Seventeen-odd strands of thought on one flat surface: redesigning a helical minibinder against a galectin-like protein

The problem here is a mixed surface. Strands of the target present greasy and aromatic side chains side by side with charges of both signs, and loops rich in proline lie next to them. A binder has to cover the nonpolar part without burying unpaired charge, and still answer the charged groups. The target is a galectin-7-like protein from the oyster Saccostrea; galectins are best known for binding sugars that contain galactose. Every structure and every binding outcome described here was computed by a structure prediction model, not measured.

Target: MSREKPVPYSTRVPDGVVPGRSIIIKGMVTADDRFAINLKSGEEFGFHFNPRPSQGCVVMNHCQGGWGPEERIDGSMFQAGQPFEICIHVQPNEYLVFINQNPDPHYFNIRLFPLEKYDELHIDGSVEINEITYA

Starting design, a 78-residue minibinder: QLHRPLTEEEFKAALRELWALAGEFPPGSALAISFTYLIRIIRAEAKRRSRSGGPPYTRAEFEEVMRALRERLEEAQQ

In the starting model, the binder's second helix did most of the work. Its Ile33, Tyr37 and Ile41 met the target's Ile24, Cys87, His89 and Phe98. Its Lys47 and Arg48 formed salt bridges with the target's Asp104 and Glu94. This design was the first template, and each step below was compared with the template of its moment.

Step one combined three mutations on helix 2: glutamate in place of Ala30, phenylalanine in place of Ile41 and leucine in place of Ala44. Together they were predicted to be strongly deleterious, and the template stayed. Ile41 had covered the target's His89 and Phe98, Ala44 had rested against Pro105, and Ala30 had only grazed Thr133. With the mutations, the model could no longer place the binder with confidence. Added bulk may have been hard to fit, but the trio cannot be separated.

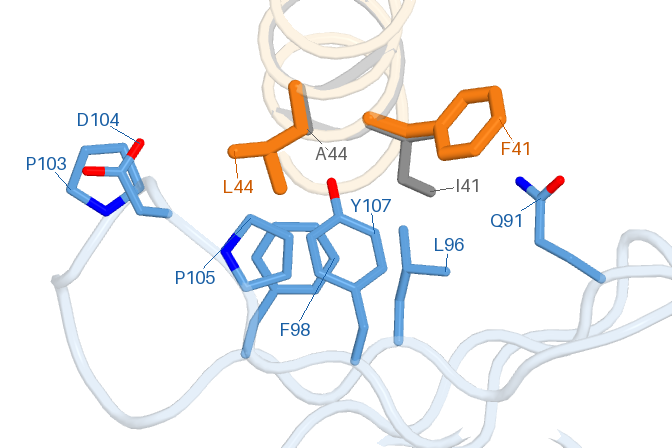
Phenylalanine in place of Ile41 and leucine in place of Ala44, laid onto the earlier pose, with the old side chains gray, the new ones orange and target residues including Phe98, Pro105 and Tyr107 blue. The close-ups each come from a single predicted structure, whose polar contacts are dashed; the description keeps to bonds found in a majority of the models.

Step two was a single mutation on helix 2, leucine in place of Arg40. The modelled interface improved, and this became the template. Arg40 had touched the target's Phe98, Gln101 and Pro103 and hydrogen-bonded to the backbone of Asn100. Leu40 gave up that hydrogen bond but kept all three neighbors. A plausible reason is that a nonpolar side chain suits Phe98 and Pro103 better than a charged one.

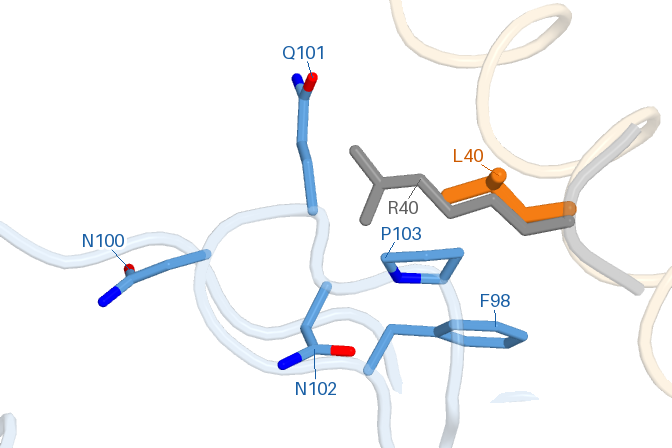
Leucine in place of Arg40, near the target's Phe98, Asn100, Gln101 and Pro103.

Step three put glutamate in place of Thr36, serine in place of Ile41 and serine in place of Ala44. Predicted affinity decreased greatly, so the template was kept. Ser41 had only marginal contact where Ile41 had covered His89 and Phe98. Ser44 still met Pro105 and added a hydrogen bond to Tyr107, while Glu36 found no lasting partner. Serine's polarity at position 41, beside nonpolar neighbors, may have contributed, though the mutations were not tested apart.

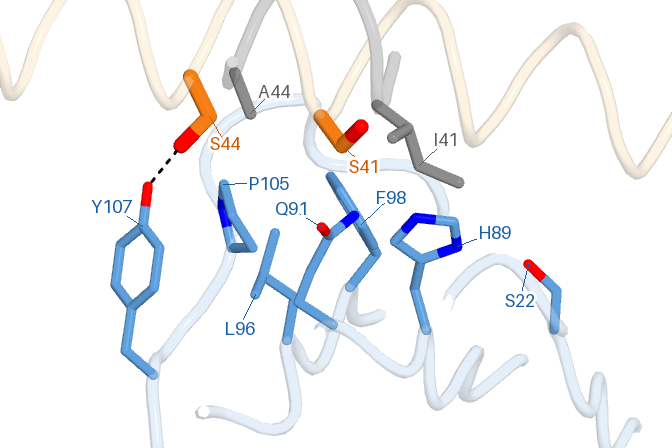
Serine in place of Ile41 and of Ala44, near the target's His89, Phe98, Pro105 and Tyr107.

Step four brought alanine in place of Gly23 on helix 1, with histidine in place of Leu38 and alanine in place of Ile41 on helix 2. The combination was favored by the calculation and became the template. Leu38 had touched nothing on the target; His38 lay against Gly20 and His89. Ala41 kept only slight contact with the strands, and position 23 stayed clear of the target. The binder also shifted, bringing Ile33 and Ser34 onto Ala135 and costing Tyr37 its hydrogen bond to Glu85. The new histidine contacts may have helped, but the credit is shared.

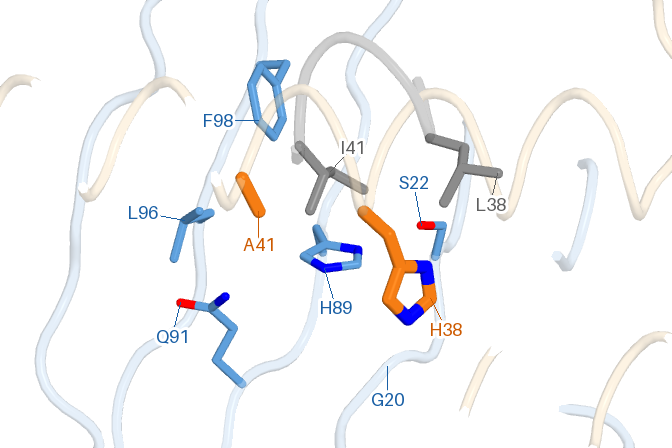
Histidine in place of Leu38 and alanine in place of Ile41, near the target's Gly20, His89, Leu96 and Phe98.

Step five was asparagine in place of Tyr37, in the middle of helix 2. It was predicted to be severely damaging, and the template did not change. Tyr37 had sat among the target's Ile24, Cys87, His89 and Phe98; with asparagine, no reliable placement of the binder remained. The likely reason is that a small polar side chain cannot replace an aromatic ring in this nonpolar setting.

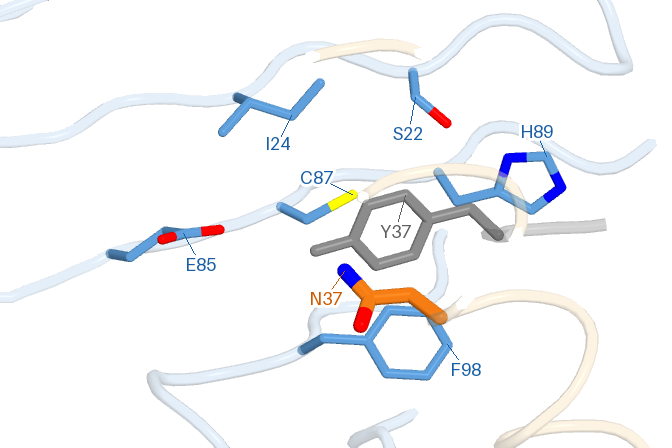
Asparagine in place of Tyr37, near the target's Ile24, Cys87, His89 and Phe98.

Step six returned to that position with phenylalanine in place of Tyr37, alongside aspartate in place of Glu8 on helix 1 and proline in place of Ala68 on helix 3. The set was predicted to be beneficial and was carried forward. Phe37 kept all four of tyrosine's neighbors, and the hydroxyl it lacked had no hydrogen bond in the template. Neither Asp8 nor Pro68 touched the target. Dropping an unpaired hydroxyl may have helped, but the gain cannot be pinned on one mutation.

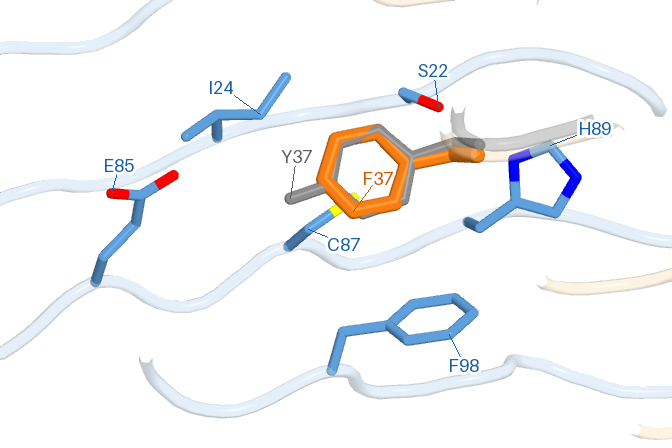
Phenylalanine in place of Tyr37, near the target's Ile24, Cys87, His89 and Phe98.

Step seven was valine in place of Arg48, toward the end of helix 2. The modelled interface deteriorated badly, and the template stood. Arg48 had paired with the target's Glu94 and lain along Tyr107. Valine merely brushed Tyr107 and, being uncharged, left Glu94 without its partner, which probably explains the loss.

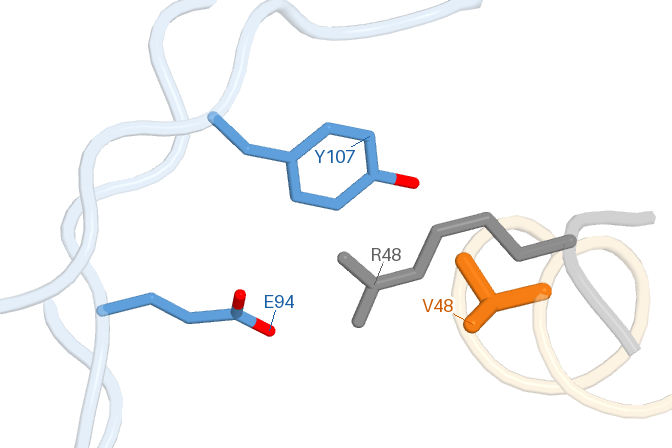
Valine in place of Arg48, near the target's Glu94 and Tyr107.

Step eight was methionine in place of Tyr57, in a loop of the binder away from the target. Predicted affinity increased, and the mutation entered the template. Neither side chain touched the target. Elsewhere, Pro68 now met Pro19 and Gly20, while Ile33 lost Ile24 and Arg43 lost a salt bridge with Asp104. These mixed changes do not clearly explain the gain.

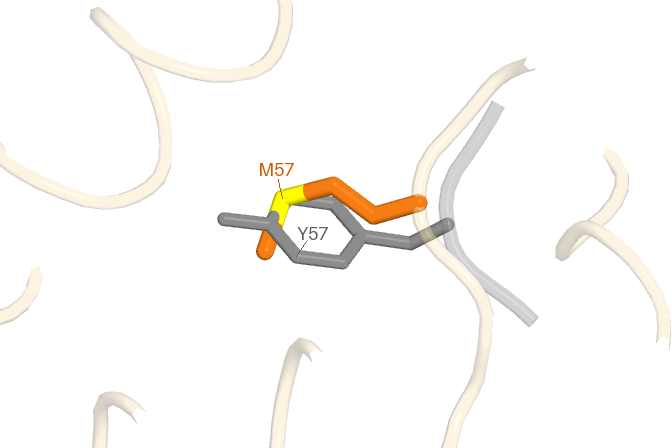
Methionine in place of Tyr57, with no target residue close enough to be drawn.

Step nine was valine in place of His38. The calculation disfavored it, plainly though not drastically, and histidine stayed in the template. His38 had rested on the target's Gly20 and His89, whereas Val38 made only a glancing contact with His89. Valine is smaller and lacks the aromatic ring, which probably accounts for the lost contact.

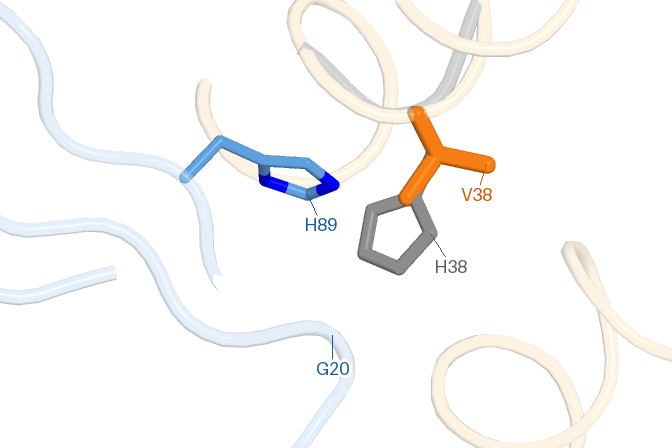
Valine in place of His38, near the target's Gly20 and His89.

Step ten was phenylalanine in place of Pro68, on helix 3. It was predicted to be strongly deleterious, and the template was unchanged. Pro68 had met the target's Pro19 and Gly20; Phe68 hardly reached Gly20. Ile33 regained Ile24, but that did not compensate. The larger ring may simply not fit where the compact proline did.

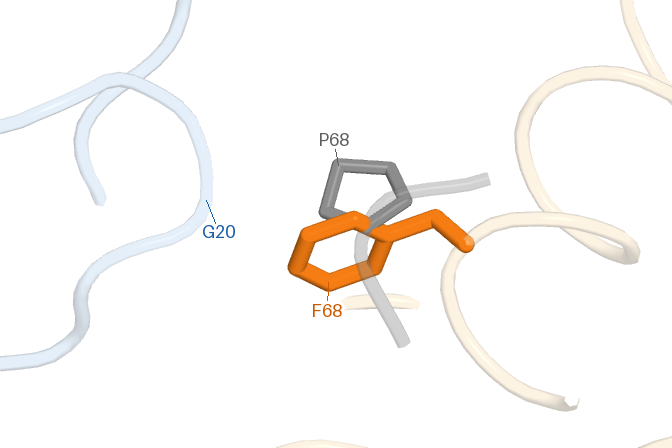
Phenylalanine in place of Pro68, with the old binder laid onto the new pose, near the target's Gly20.

Step eleven joined arginine in place of Trp19 on helix 1, tyrosine in place of Phe37 and alanine in place of Pro68. Predicted affinity fell sharply, and the template remained. Tyr37 formed a hydrogen bond to the target's Glu85 but lost His89, and Ala68 lost both of proline's contacts. Position 19 touched nothing on the target before or after. The smaller Ala68 may have been part of the trouble, but the three effects cannot be untangled.

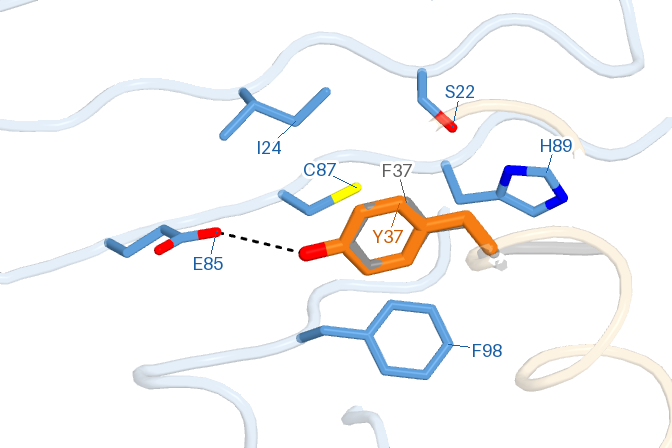
Tyrosine in place of Phe37, near the target's Ile24, Glu85, Cys87, His89 and Phe98.

Step twelve was lysine in place of Arg72, on helix 3. It was predicted to be neutral, and the template kept its arginine. Arg72 had hydrogen-bonded to the backbone of the target's Ala135 and lain against that residue, despite the like charge of Arg21 nearby. Lys72 held that hydrogen bond and added one to the backbone of Gly20. Both side chains are long and positively charged, which fits the even result.

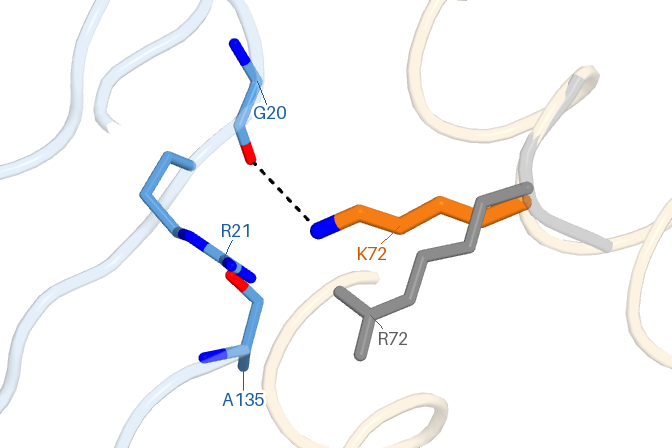
Lysine in place of Arg72, near the target's Gly20, Arg21 and Ala135.

Step thirteen placed lysine in place of His38, valine in place of Glu45 and lysine in place of Arg48. The modelled interface became far worse, and the template held. Lys48 preserved the salt bridge with Glu94, and Lys38 hydrogen-bonded to the backbones of Gly20 and Ala135. Yet the binder shifted: position 38 lost His89, Phe37 lost it too, and Lys47 lost its salt bridge with Asp104. Lysine's lack of an aromatic ring at position 38 may have mattered, but the trio leaves this open.

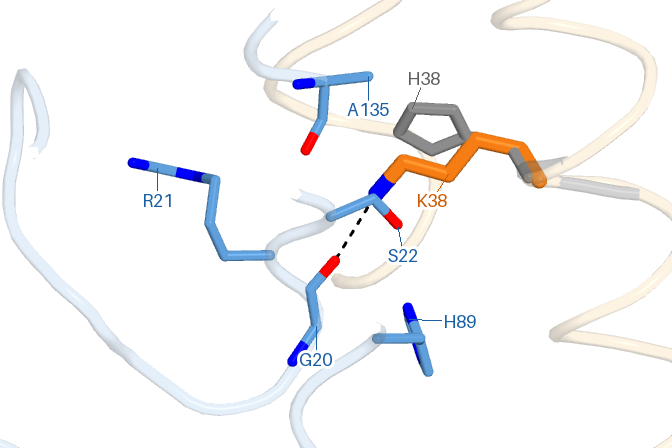
Lysine in place of His38, with the old binder laid onto the new pose, near the target's Gly20, Arg21, His89 and Ala135.

Step fourteen set lysine in place of Ala30, aspartate in place of Ile33 and asparagine in place of Leu40. The set was predicted to be highly damaging, and the template was retained. Ile33 had met the target's Ala135 and Leu40 had covered Phe98; afterward the model offered no dependable placement. Putting polar or charged groups at these nonpolar contacts is a likely cause, though no single mutation can be blamed.

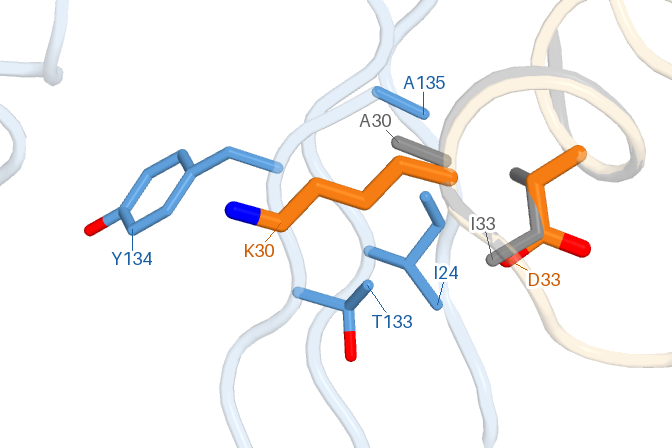
Lysine in place of Ala30 and aspartate in place of Ile33, laid onto the earlier pose, near the target's Ile24, Thr133, Tyr134 and Ala135.

Step fifteen used leucine three times, in place of Phe37, Glu45 and Pro68. The calculation strongly disfavored the result, and the template persisted. Leu37 still met Ile24, Cys87 and Phe98 but not His89; Leu68 lost Pro19 and Gly20; Leu45 gained only marginal contacts. The backbone of Ala44 made a new hydrogen bond to Tyr107. Losing the aromatic ring at position 37 may have weakened the match to His89, but the contributions remain mixed.

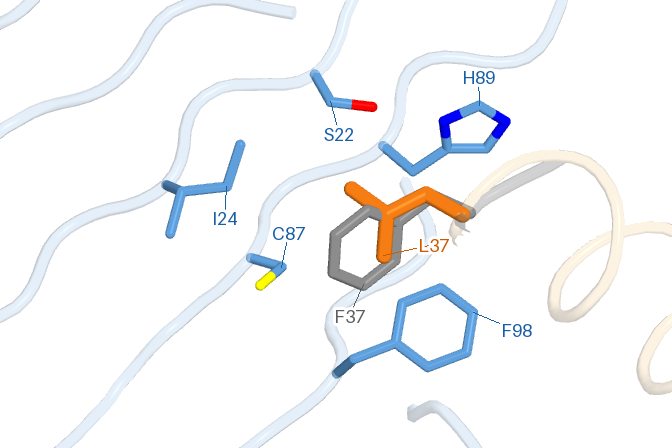
Leucine in place of Phe37, near the target's Ile24, Cys87, His89 and Phe98.

Step sixteen combined methionine in place of Leu40, serine in place of Ala44 and valine in place of Arg48. Predicted affinity dropped steeply, and the template was not replaced. The model lost its confident placement, and with it the contacts to Phe98, Pro105, Glu94 and Tyr107. Losing the positive charge at position 48 probably weighed heavily, since valine there had been very costly alone. The other two mutations cannot be judged from this step.

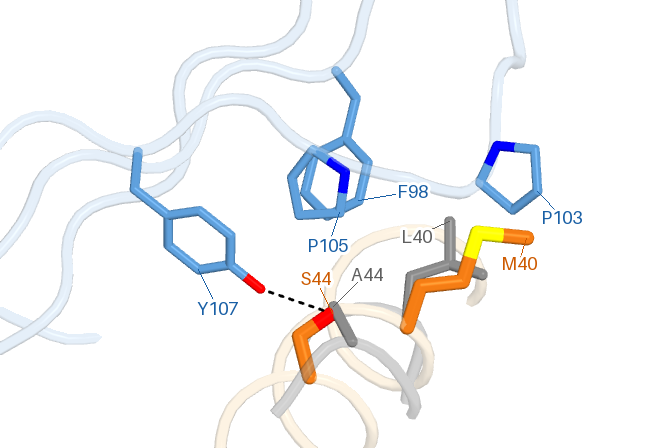
Methionine in place of Leu40 and serine in place of Ala44, near the target's Phe98, Pro103, Pro105 and Tyr107.

Step seventeen introduced lysine in place of Ala30 and arginine in place of both Ala41 and Ala44. It was predicted to be severely deleterious, so the template survived. Ala41 had sat lightly near His89, Gln91, Leu96 and Phe98, and Ala44 against Pro105; no trustworthy placement remained afterward. Three long, charged side chains replacing small nonpolar ones could well be the reason, though their separate effects are unknown.

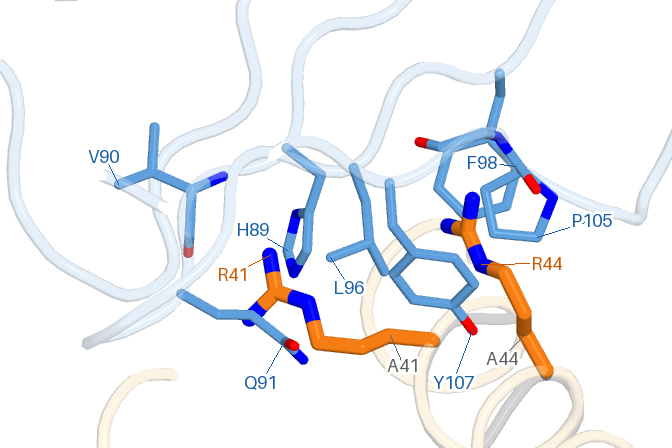
Arginine in place of Ala41 and of Ala44, laid onto the earlier pose, near the target's His89, Leu96, Phe98, Pro105 and Tyr107.

The best design overall was therefore the template set at step eight, with a predicted interface far better than that of the starting design.

Final design: QLHRPLTDEEFKAALRELWALAAEFPPGSALAISFTFHILAIRAEAKRRSRSGGPPMTRAEFEEVMRPLRERLEEAQQ

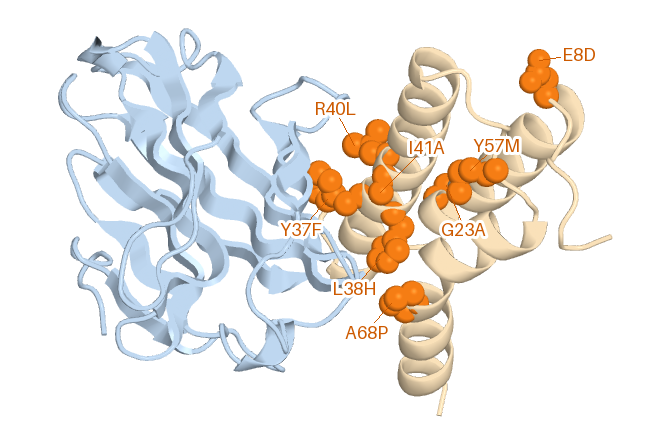
The whole final complex, with the target pale blue, the binder pale orange and the side chains that differ from the start shown as orange spheres.

What does this target want from a binder? The predictions favor an aromatic side chain at position 37, set among Ile24, Cys87, His89 and Phe98. Asparagine failed there alone; phenylalanine arrived in a successful set, while tyrosine and leucine later appeared in failing ones. Position 40 favors leucine over arginine against Phe98, and position 38 favors histidine over valine beside Gly20 and His89. Position 48 needs a positive charge for Glu94: valine failed alone, and lysine kept the salt bridge but was tested only in a failing set. Lys47, which pairs with Asp104, was never mutated. At position 68, proline is favored over phenylalanine near Pro19 and Gly20, and alanine and leucine lost the same contacts. At position 72, arginine and lysine serve about equally well.

Some advice is more tentative. Ile33 is best left nonpolar against Ala135, and alanine seems a safe choice at positions 30, 41 and 44, where larger, polar or charged replacements appeared only in failing combinations. Above all, the predictions advise against placing polar or charged groups on the nonpolar patch, and against removing the positive charge that answers Glu94.